Researcher: The target is the ribosomal protein S18 acetylase RimI: MPVDFTLRPAQREDALCISGLATQVFLDTYATDGMRSDLAEEALSVYAPEQFHQRLEDPHRSLLLAERNGHLLGFAEIAGNTRPPLAGLADGMELVRLYVQRHAHRQGVGQALLQQVEERLQASDRPCLWLAVWAQNHRAQAFYQAQGYVCAGSTAYEFGGNAYANQVFCKRW

The starting design is a 79-residue minibinder: RRRRGGEVSADEVQELAEFFFKNAKRILRDLPEDVTEEEFAEYLRRNFPQEFTPEEVRVLYQFLQGYRLGGRRSLHNVV

The two are predicted to dock like this:
């Protein structure tokens, strides 16, 4: 079956819609038992449009969009100069975000975004793509495992006084 | 109860993360940046009443390395 969405690189003018979608996806993922001040502060700061204006101008970052009927369904964000949380990943790129609206799940959007990112990395001298995903986000972990990613280990972050254990996945070519 | 043979569950990893950040100031003060996993295991045994399996030590060591290498990062990647 042909897909009914298209992929394209992000442009400066996309920052507002990316901000709205990222905020929605972040809160859908973490704010599942009411809104907490730490989640609200993270959502309104990290995903503010000004942050995406800066990320779109960063020469070390790339954003790829998925659209249907000219409207944003999801995006992938990769970065080439971040420090990985595990040894042995310094030669790779980070998949910083792969965000797809809930209504667009299981329509191949996440897979298409990820596959195009992988094709671009295979055309470069970067031999791996790595990511950190929340240990409690079992759906995302199953998605990456189905795409051939393997768990390379664990890391942890703290914000708002709360610890968040993450699993680090990678795929090498 | 942990599985035999070395896998740490998602709940167990979260508990280790809570232990790490509760004690992070002390751990970072007491240990050099080039500490080995074996040295870290001995440090934990000497300085905390809790006993850790080799698998739990490995996870805590990864937290220490990740903290020193990358610092704070965005917490999420996929929905």
């Amino acid at each position: 079956m042909p897909v009914d969405f298209t992929l394209r690189p992000a442009q400066r003018e996309d920052a507002l819609c990316i901000s709205g979608l990222a905020t929605q996806v972040f809160l859908d993922t973490y704010a599942t038992d009411g809104m907490r001040s730490d989640l609200a502060e993270e959502a309104l700061s990290v995903y503010a449009p000004e942050q995406f204006h800066q990320r779109l101008e960063d020469p070390h970052r790339s954003l790829l969009l998925a659209e249907r009927n000219g409207h944003l369904l999801g995006f992938a964000e990769i970065a080439g100069n971040t420090r990985p949380p595990l040894a042995g990943l310094a030669d790779g790129m980070e998949l910083v975000r792969l965000y797809v609206q809930r209504h667009a799940h299981r329509q191949g959007v996440g897979q298409a975004l990820l596959q195009q990112v992988e094709e671009r990395l295979q055309a470069s001298d970067r031999p791996c793509l790595w990511l950190a995903v929340w240990a409690q986000n079992h759906r995302a972990q199953a998605f990456y495992q189905a795409q051939g990613y393997v768990c390379a280990g664990s890391t942890a972050y703290e914000f708002g006084g709360n610890a968040y254990a993450n699993q680090v996945f990678c795929k090498r070519w | 109860r942990r599985r035999r043979g070395g896998e740490v569950s998602a709940d167990e990893v979260q508990e280790l993360a809570e232990f790490f950040f509760k004690n992070a100031k002390r751990i970072l003060r007491d240990l050099p940046e080039d500490v080995t996993e074996e040295e870290f295991a001995e440090y934990l045994r000497r300085n905390f009443p809790q006993e850790f399996t080799p698998e739990e030590v490995r996870v805590l060591y990864q937290f220490l390395q990740g903290y020193r290498l990358g610092g704070r990062r965005s917490l999420h990647n996929v929905v």

Where do they meet?

Modeller: The binder's first and third helices lie against the target strands spanning Gly153 to Ala165. Its C-terminal tail reaches target Tyr30, Glu94, Arg139, Tyr144 and Tyr157. All structures and outcomes here are expectations from a structure prediction model, and real binding may differ. Each mutant is compared with the parent sequence, the best design up to that point.

Researcher: What does His76Arg do in the tail?

Modeller: Computed binding stays about level. The binder trades histidine's contact with target Tyr30 for arginine's with Val96, and its Arg73 loses a hydrogen bond to the backbone of target Arg83. The edit is not kept.

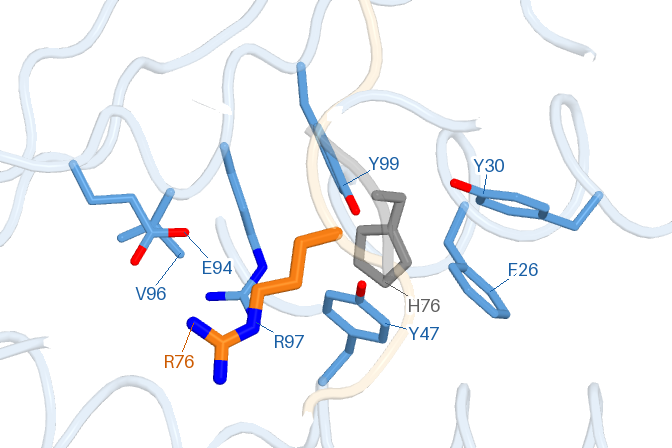
His76Arg, with the old side chain gray, the new one orange, and target residues including Tyr30, Glu94 and Val96 blue. Throughout, dashed lines are the polar contacts of just the one model drawn; some don't hold up in repeat predictions, and the text doesn't count them.

Researcher: And Gln62Tyr + Gln65Phe + Asn77Ile?

Modeller: This mutant is far less likely to bind, by the model, and cannot be placed reliably. In the parent sequence, Gln62 in helix 3 hydrogen-bonds to the backbone of target Ser154, while Gln65 only grazes the target. Tail residue Asn77 hydrogen-bonds to target Tyr144 and the Leu95 backbone. An isoleucine side chain cannot do that, though any of the edits may be responsible.

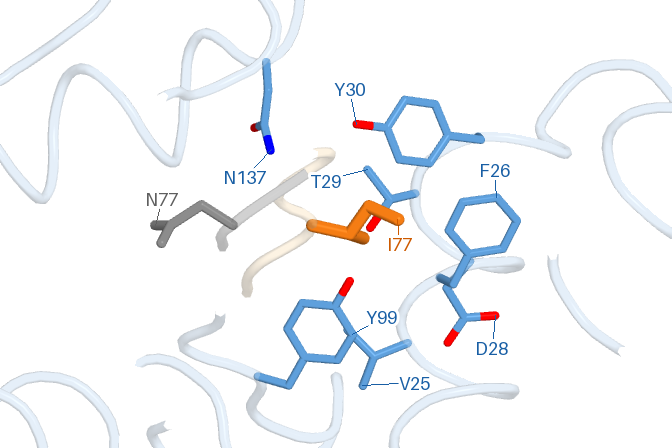
Asn77Ile laid onto the parent sequence's pose, with target Thr29, Tyr30 and Tyr99.

Researcher: What about Leu69Arg, in helix 3?

Modeller: It leaves computed binding much the same. Leucine skims the target loop from Arg83 to Ala87, whereas arginine rests on that loop's Pro85 and Ala87. The closer contact brings no clear gain, so the parent sequence stands.

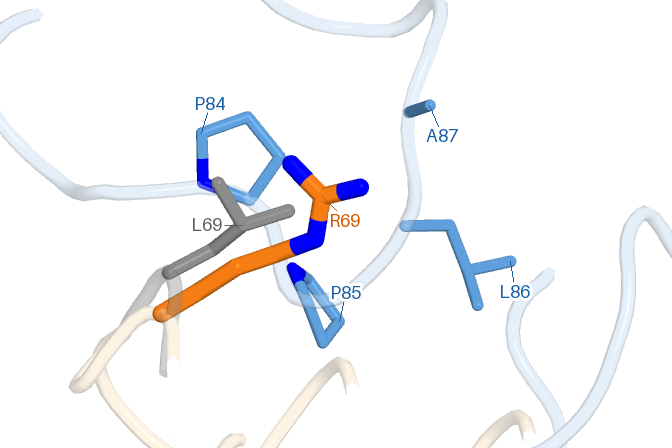
Leu69Arg beside target Pro84, Pro85, Leu86 and Ala87.

Researcher: How does His76Arg + Val78Asn fare?

Modeller: By the model, it is about as likely to bind. Binder Arg76 forms a salt bridge with target Glu94, and Asn78, replacing a loosely engaged valine, hydrogen-bonds to target Thr29. Binder Asn77 also gains bonds to the target backbone. Perhaps these only repay the cost of taking polar groups out of water. Neither edit is retained.

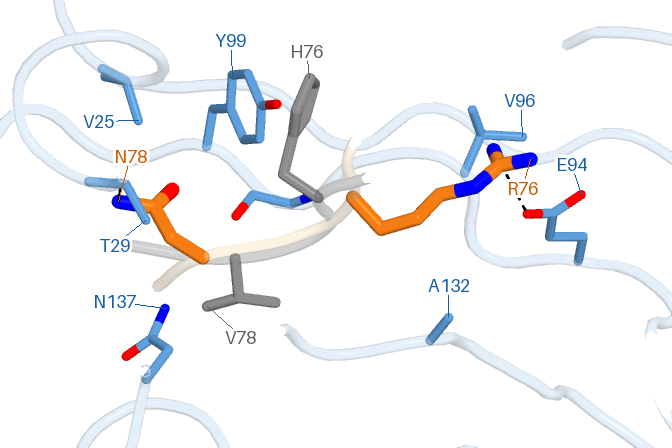
Val78Asn and His76Arg with target Thr29, Glu94 and Tyr99.

Researcher: What happens with Phe63Asn + Val79Glu?

Modeller: Computed binding goes down. Binder Phe63, in helix 3, lies across target Ser154, Thr155 and Ala156, which the smaller, polar asparagine hardly reaches. At the tail's tip, Glu79 makes a salt bridge with target Arg139 in place of valine's backbone hydrogen bond. Losing the ring's packing is a plausible cost, but the edits are not separated.

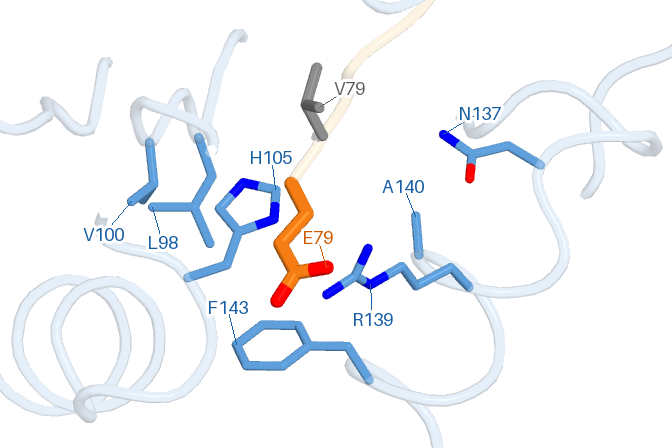
Val79Glu among target Leu98, Arg139, Ala140 and Phe143.

Researcher: And Gln65Glu + His76Arg + Val78Asn?

Modeller: There is no real change in computed binding, or any in the parent sequence. Binder Arg76 and Asn78 again engage target Glu94 and Thr29. Glu65 gives up glutamine's faint touch on target Pro85 and finds no lasting partner, so it appears to matter little here.

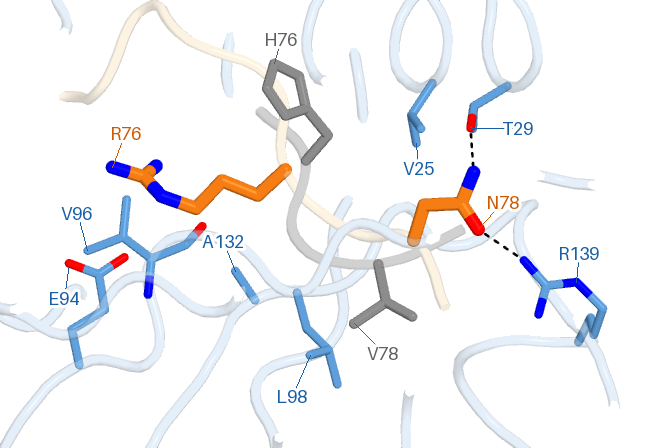
Val78Asn and His76Arg with target Thr29, Glu94 and Val96.

Researcher: What of Gln65Glu + Leu75Tyr + His76Arg?

Modeller: Computed binding goes up, and this mutant becomes the parent sequence. Where binder Leu75 sits against target Tyr157, Phe159 and Tyr164, tyrosine lies against Pro85, Trp130, Ala132, Thr155 and Tyr157. Binder Arg76 now settles among target Phe26, Tyr30, Tyr157 and Tyr164 and forms a salt bridge with target Glu42. Aromatic rings beside an acid suit arginine's flat, charged end. Binder Ser74 gains contact with target Tyr157 as Arg73 loses it, and Glu65 still has no steady partner.

Since the other two edits also appear in the previous mutant, Tyr75 may be the difference, possibly by making room for Arg76, but it is not tested alone.

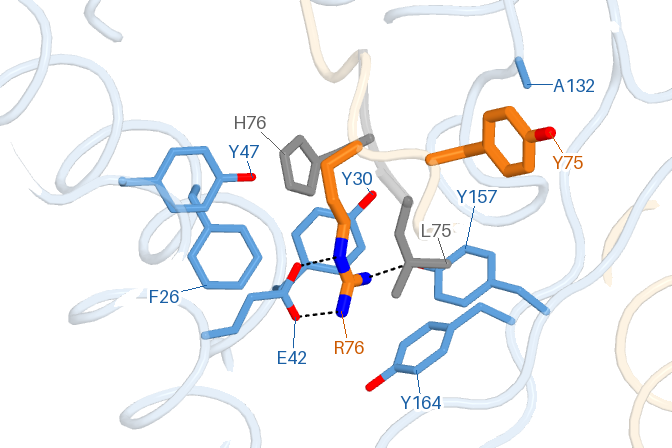
His76Arg and Leu75Tyr with target Phe26, Tyr30, Glu42, Ala132 and Tyr157.

Researcher: What does Phe21Met + Tyr75Phe give?

Modeller: A design less likely to bind, by the model. In helix 1, methionine keeps phenylalanine's contacts with target Ala156 to Glu158. Binder Phe75, however, leaves the surface around target Trp130 for Phe26, Tyr30 and Tyr164, and binder Arg76 picks up target Glu94. Tyrosine's hydroxyl may help set the tail's arrangement, although Met21 could share the blame.

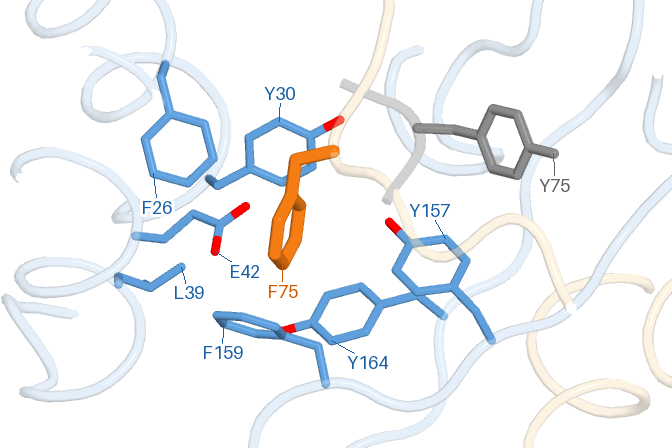
Tyr75Phe with target Phe26, Tyr30, Glu42, Phe159 and Tyr164.

Researcher: And Phe63Lys + Tyr75Phe?

Modeller: Computed binding falls sharply, leaving no trustworthy structure to read. Besides removing the hydroxyl again, this mutant puts a flexible, charged side chain where a ring covers the target strand at Ser154 to Ala156. Both changes may contribute.

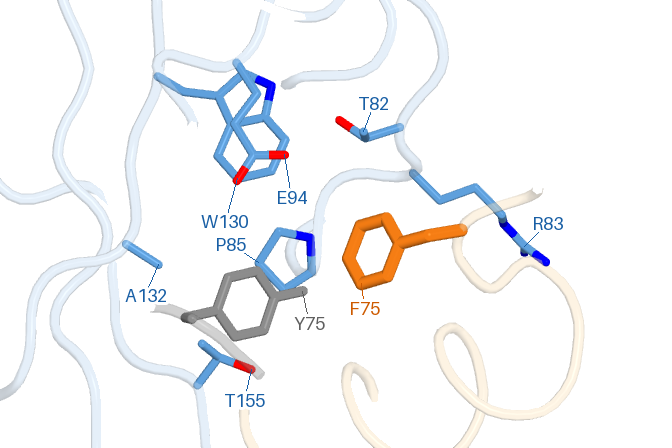
Tyr75Phe laid onto the parent sequence's pose, with target Pro85, Trp130, Ala132 and Thr155.

Researcher: How about Gln14Tyr + Phe63Asn?

Modeller: The model makes it much less likely to bind and finds no dependable placement. In the parent sequence, Gln14 in helix 1 hydrogen-bonds to the backbone of target Ala163 and Ala165. An amide suits exposed strand backbone, and losing it together with the binder's Phe63 ring may loosen both helices.

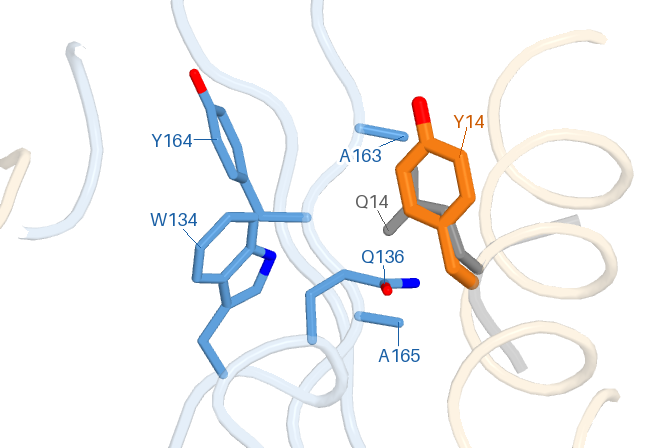
Gln14Tyr laid onto the parent sequence's pose, near target Gln136, Ala163 and Ala165.

Researcher: What does Leu69Arg do in the current parent sequence?

Modeller: It raises computed binding and is carried forward. Both leucine and arginine hydrogen-bond through their backbone to target Arg83, but arginine's long side chain also lies along target Pro85, Leu86 and Ala87. Binder Tyr75 gains a backbone hydrogen bond to target Tyr157, while binder Asp11 loses its bond to target Gln136. The same edit is neutral in the starting design, so its value seems to depend on the edits adopted since.

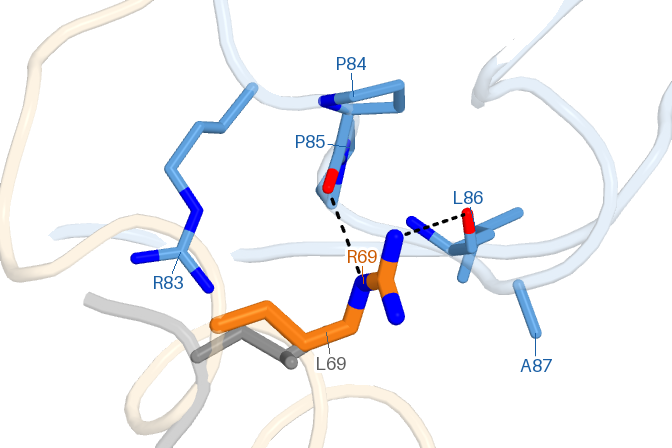
Leu69Arg along the target loop from Arg83 to Ala87.

Researcher: And Gln14Met + Phe21Met?

Modeller: Computed binding drops a long way. Binder Met14 touches target Ala135, Gln136, Tyr164 and Ala165, but cannot reproduce glutamine's hydrogen bonds. Met21 keeps the old neighbours, while binder Val13, Gln62 and Tyr75 each lose some packing. Nonpolar contact may be a poor substitute at position 14, though Met21 also appears in an earlier unfavorable mutant.

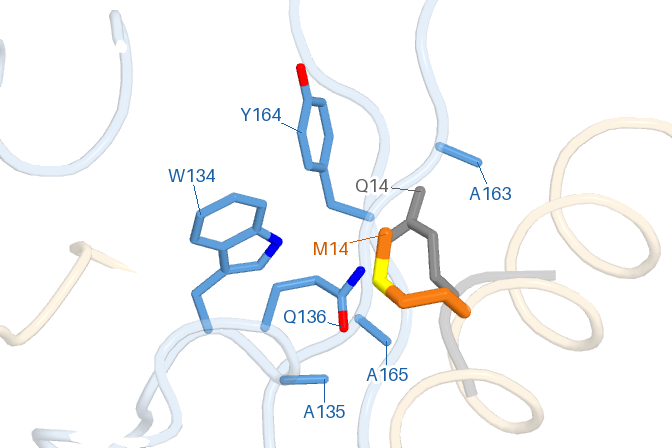
Gln14Met with target Ala135, Gln136, Ala163 and Ala165.

Researcher: What about Val59Glu + Arg69Phe, both in helix 3?

Modeller: Binding becomes far less likely, by the model, with no convincing arrangement of the complex. Binder Val59 only brushes target Ser154, whereas Arg69 follows the target loop around Pro85. A rigid ring might fit that loop badly, or the new acid might disturb the helix. The contacts cannot decide.

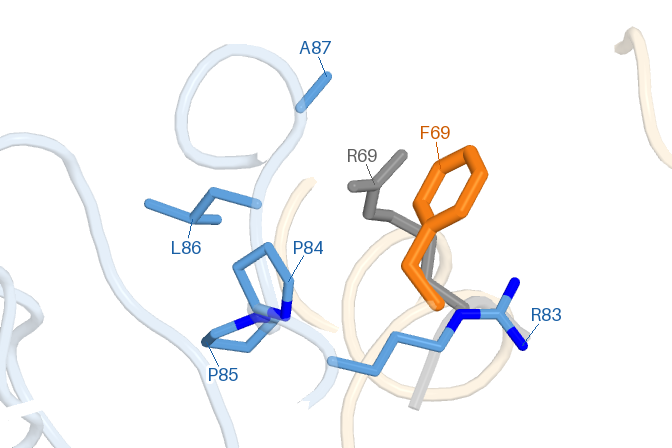
Arg69Phe beside target Arg83, Pro85, Leu86 and Ala87.

Researcher: How does Arg69Ser + Ser74Asp + Arg76His compare?

Modeller: It lowers computed binding. Binder Ser69 holds on to target Arg83 but no longer covers Pro85 to Ala87. Binder Asp74 gains a salt bridge with target Arg97, yet sits near the like charge of target Glu42. Binder His76 retains hydrogen bonds to target Tyr99 and Tyr157 while losing the Glu42 salt bridge and most of the aromatic contact. Each edit has a plausible cost.

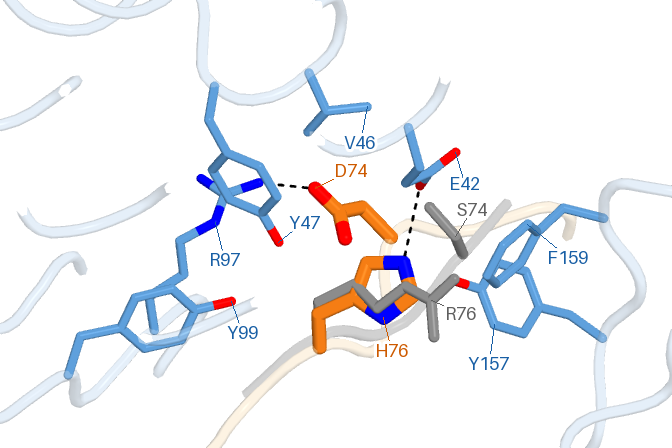
Arg76His and Ser74Asp with target Glu42, Arg97, Tyr99 and Tyr157.

Researcher: And Val13Leu + Gln62Glu?

Modeller: This mutant is more likely to bind, by the model, and both edits join the parent sequence. In helix 1, the longer leucine reaches target Ala135 and Gln167 instead of Ala165. Binder Glu62 keeps glutamine's contacts with target Leu86, Gly153 and the Ser154 backbone, and adds a hydrogen bond to that serine's hydroxyl, a good partner for a carboxylate. Either edit could supply the gain, which comes despite binder Gln14 losing its bond to target Ala165.

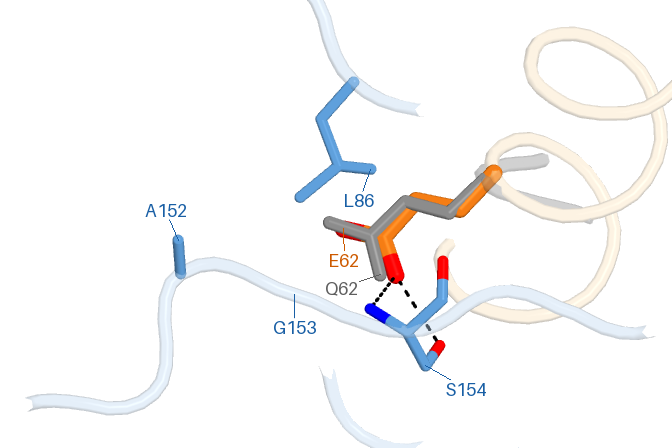
Gln62Glu with target Leu86, Ala152, Gly153 and Ser154.

Researcher: What happens with Ala10Gly + Phe63Leu + Tyr75Ile?

Modeller: Computed binding goes down steeply, and the binder shifts on the target. Gly10 loses most of alanine's contact with target Ala135 and Gln136, and may weaken helix 1. Binder Leu63 no longer covers target Ser154. Binder Ile75 leaves the target's Trp130 surface for Phe26, Tyr30 and Phe159, while binder Arg76 loses contact with target Phe26. That resembles the move with Tyr75Phe, but the cause cannot be pinned on one edit.

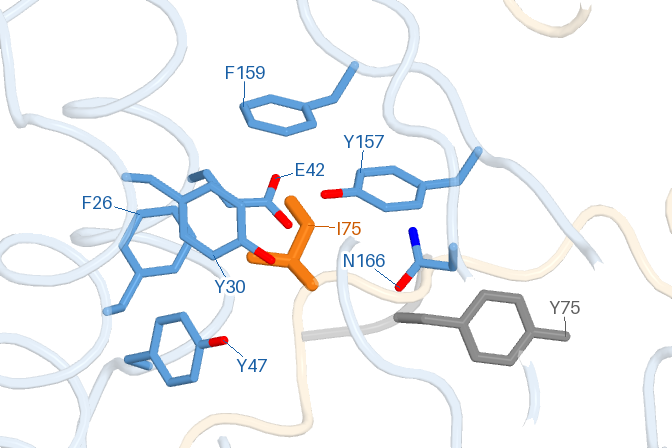
Tyr75Ile with target Phe26, Tyr30, Tyr157 and Phe159.

Researcher: And Ala17Met + Val78Leu?

Modeller: By the model, it is much less likely to bind, and its position is uncertain. In the parent sequence, Ala17 in helix 1 faces target Ala165, and Val78 nestles against target Val25, Thr29 and Tyr99. Both replacements are larger, so crowding at either spot is a reasonable guess.

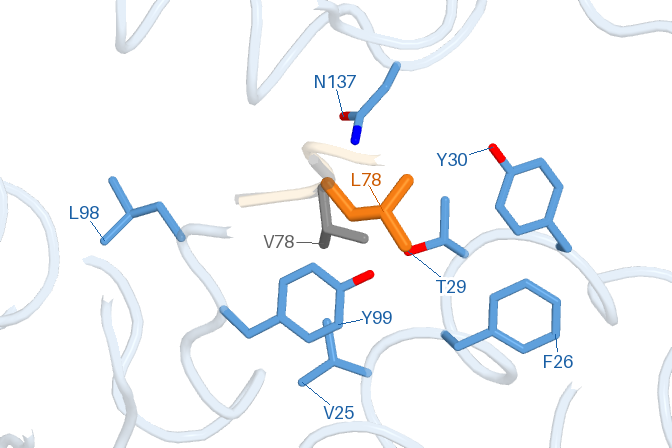
Val78Leu with target Val25, Thr29, Tyr99 and Asn137.

Researcher: Which design comes out best overall?

Modeller: The one carrying Val13Leu + Gln62Glu + Gln65Glu + Leu69Arg + Leu75Tyr + His76Arg. By the model, it is far more likely to bind than the starting design, and its interface is predicted with confidence.

Its sequence is: RRRRGGEVSADELQELAEFFFKNAKRILRDLPEDVTEEEFAEYLRRNFPQEFTPEEVRVLYEFLEGYRRGGRRSYRNVV

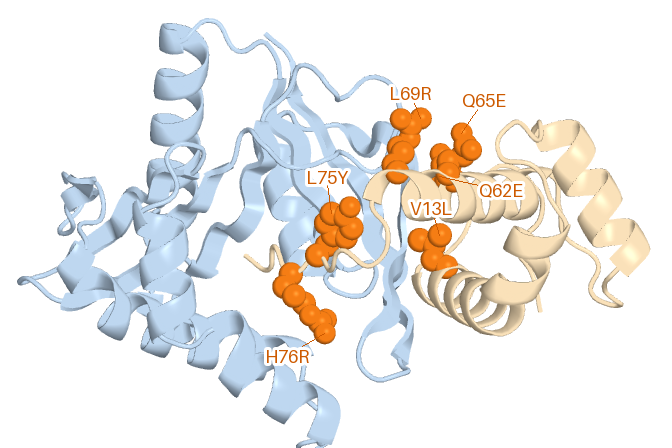
The whole final complex, with the target pale blue, the binder pale orange, and side chains that differ from the start as orange spheres.

Researcher: So what does this target want from a binder?

Modeller: The predictions favor a closely fitted tail supported by two helices, though most positions are judged from combined edits. In the tail, they favor tyrosine at 75 against target Trp130 and Pro85, together with arginine at 76 among the aromatic rings near target Glu42. Binder Asn77 supplies hydrogen bonds, and the valines at 78 and 79 supply compact nonpolar contact.

In helix 1, they favor leucine at 13, glutamine at 14 to bond with the target backbone, alanines at 10 and 17, and phenylalanine at 21. In helix 3, they favor glutamate at 62 for target Ser154, phenylalanine at 63 over that strand and, with this tail in place, arginine at 69 along the target's Pro85 loop.

Computed binding falls in mutants that remove the rings at binder positions 21 or 63, replace Tyr75 with a purely nonpolar residue, give up the amides at 14 or 77, or enlarge 17 and 78 together, so those are the changes to avoid.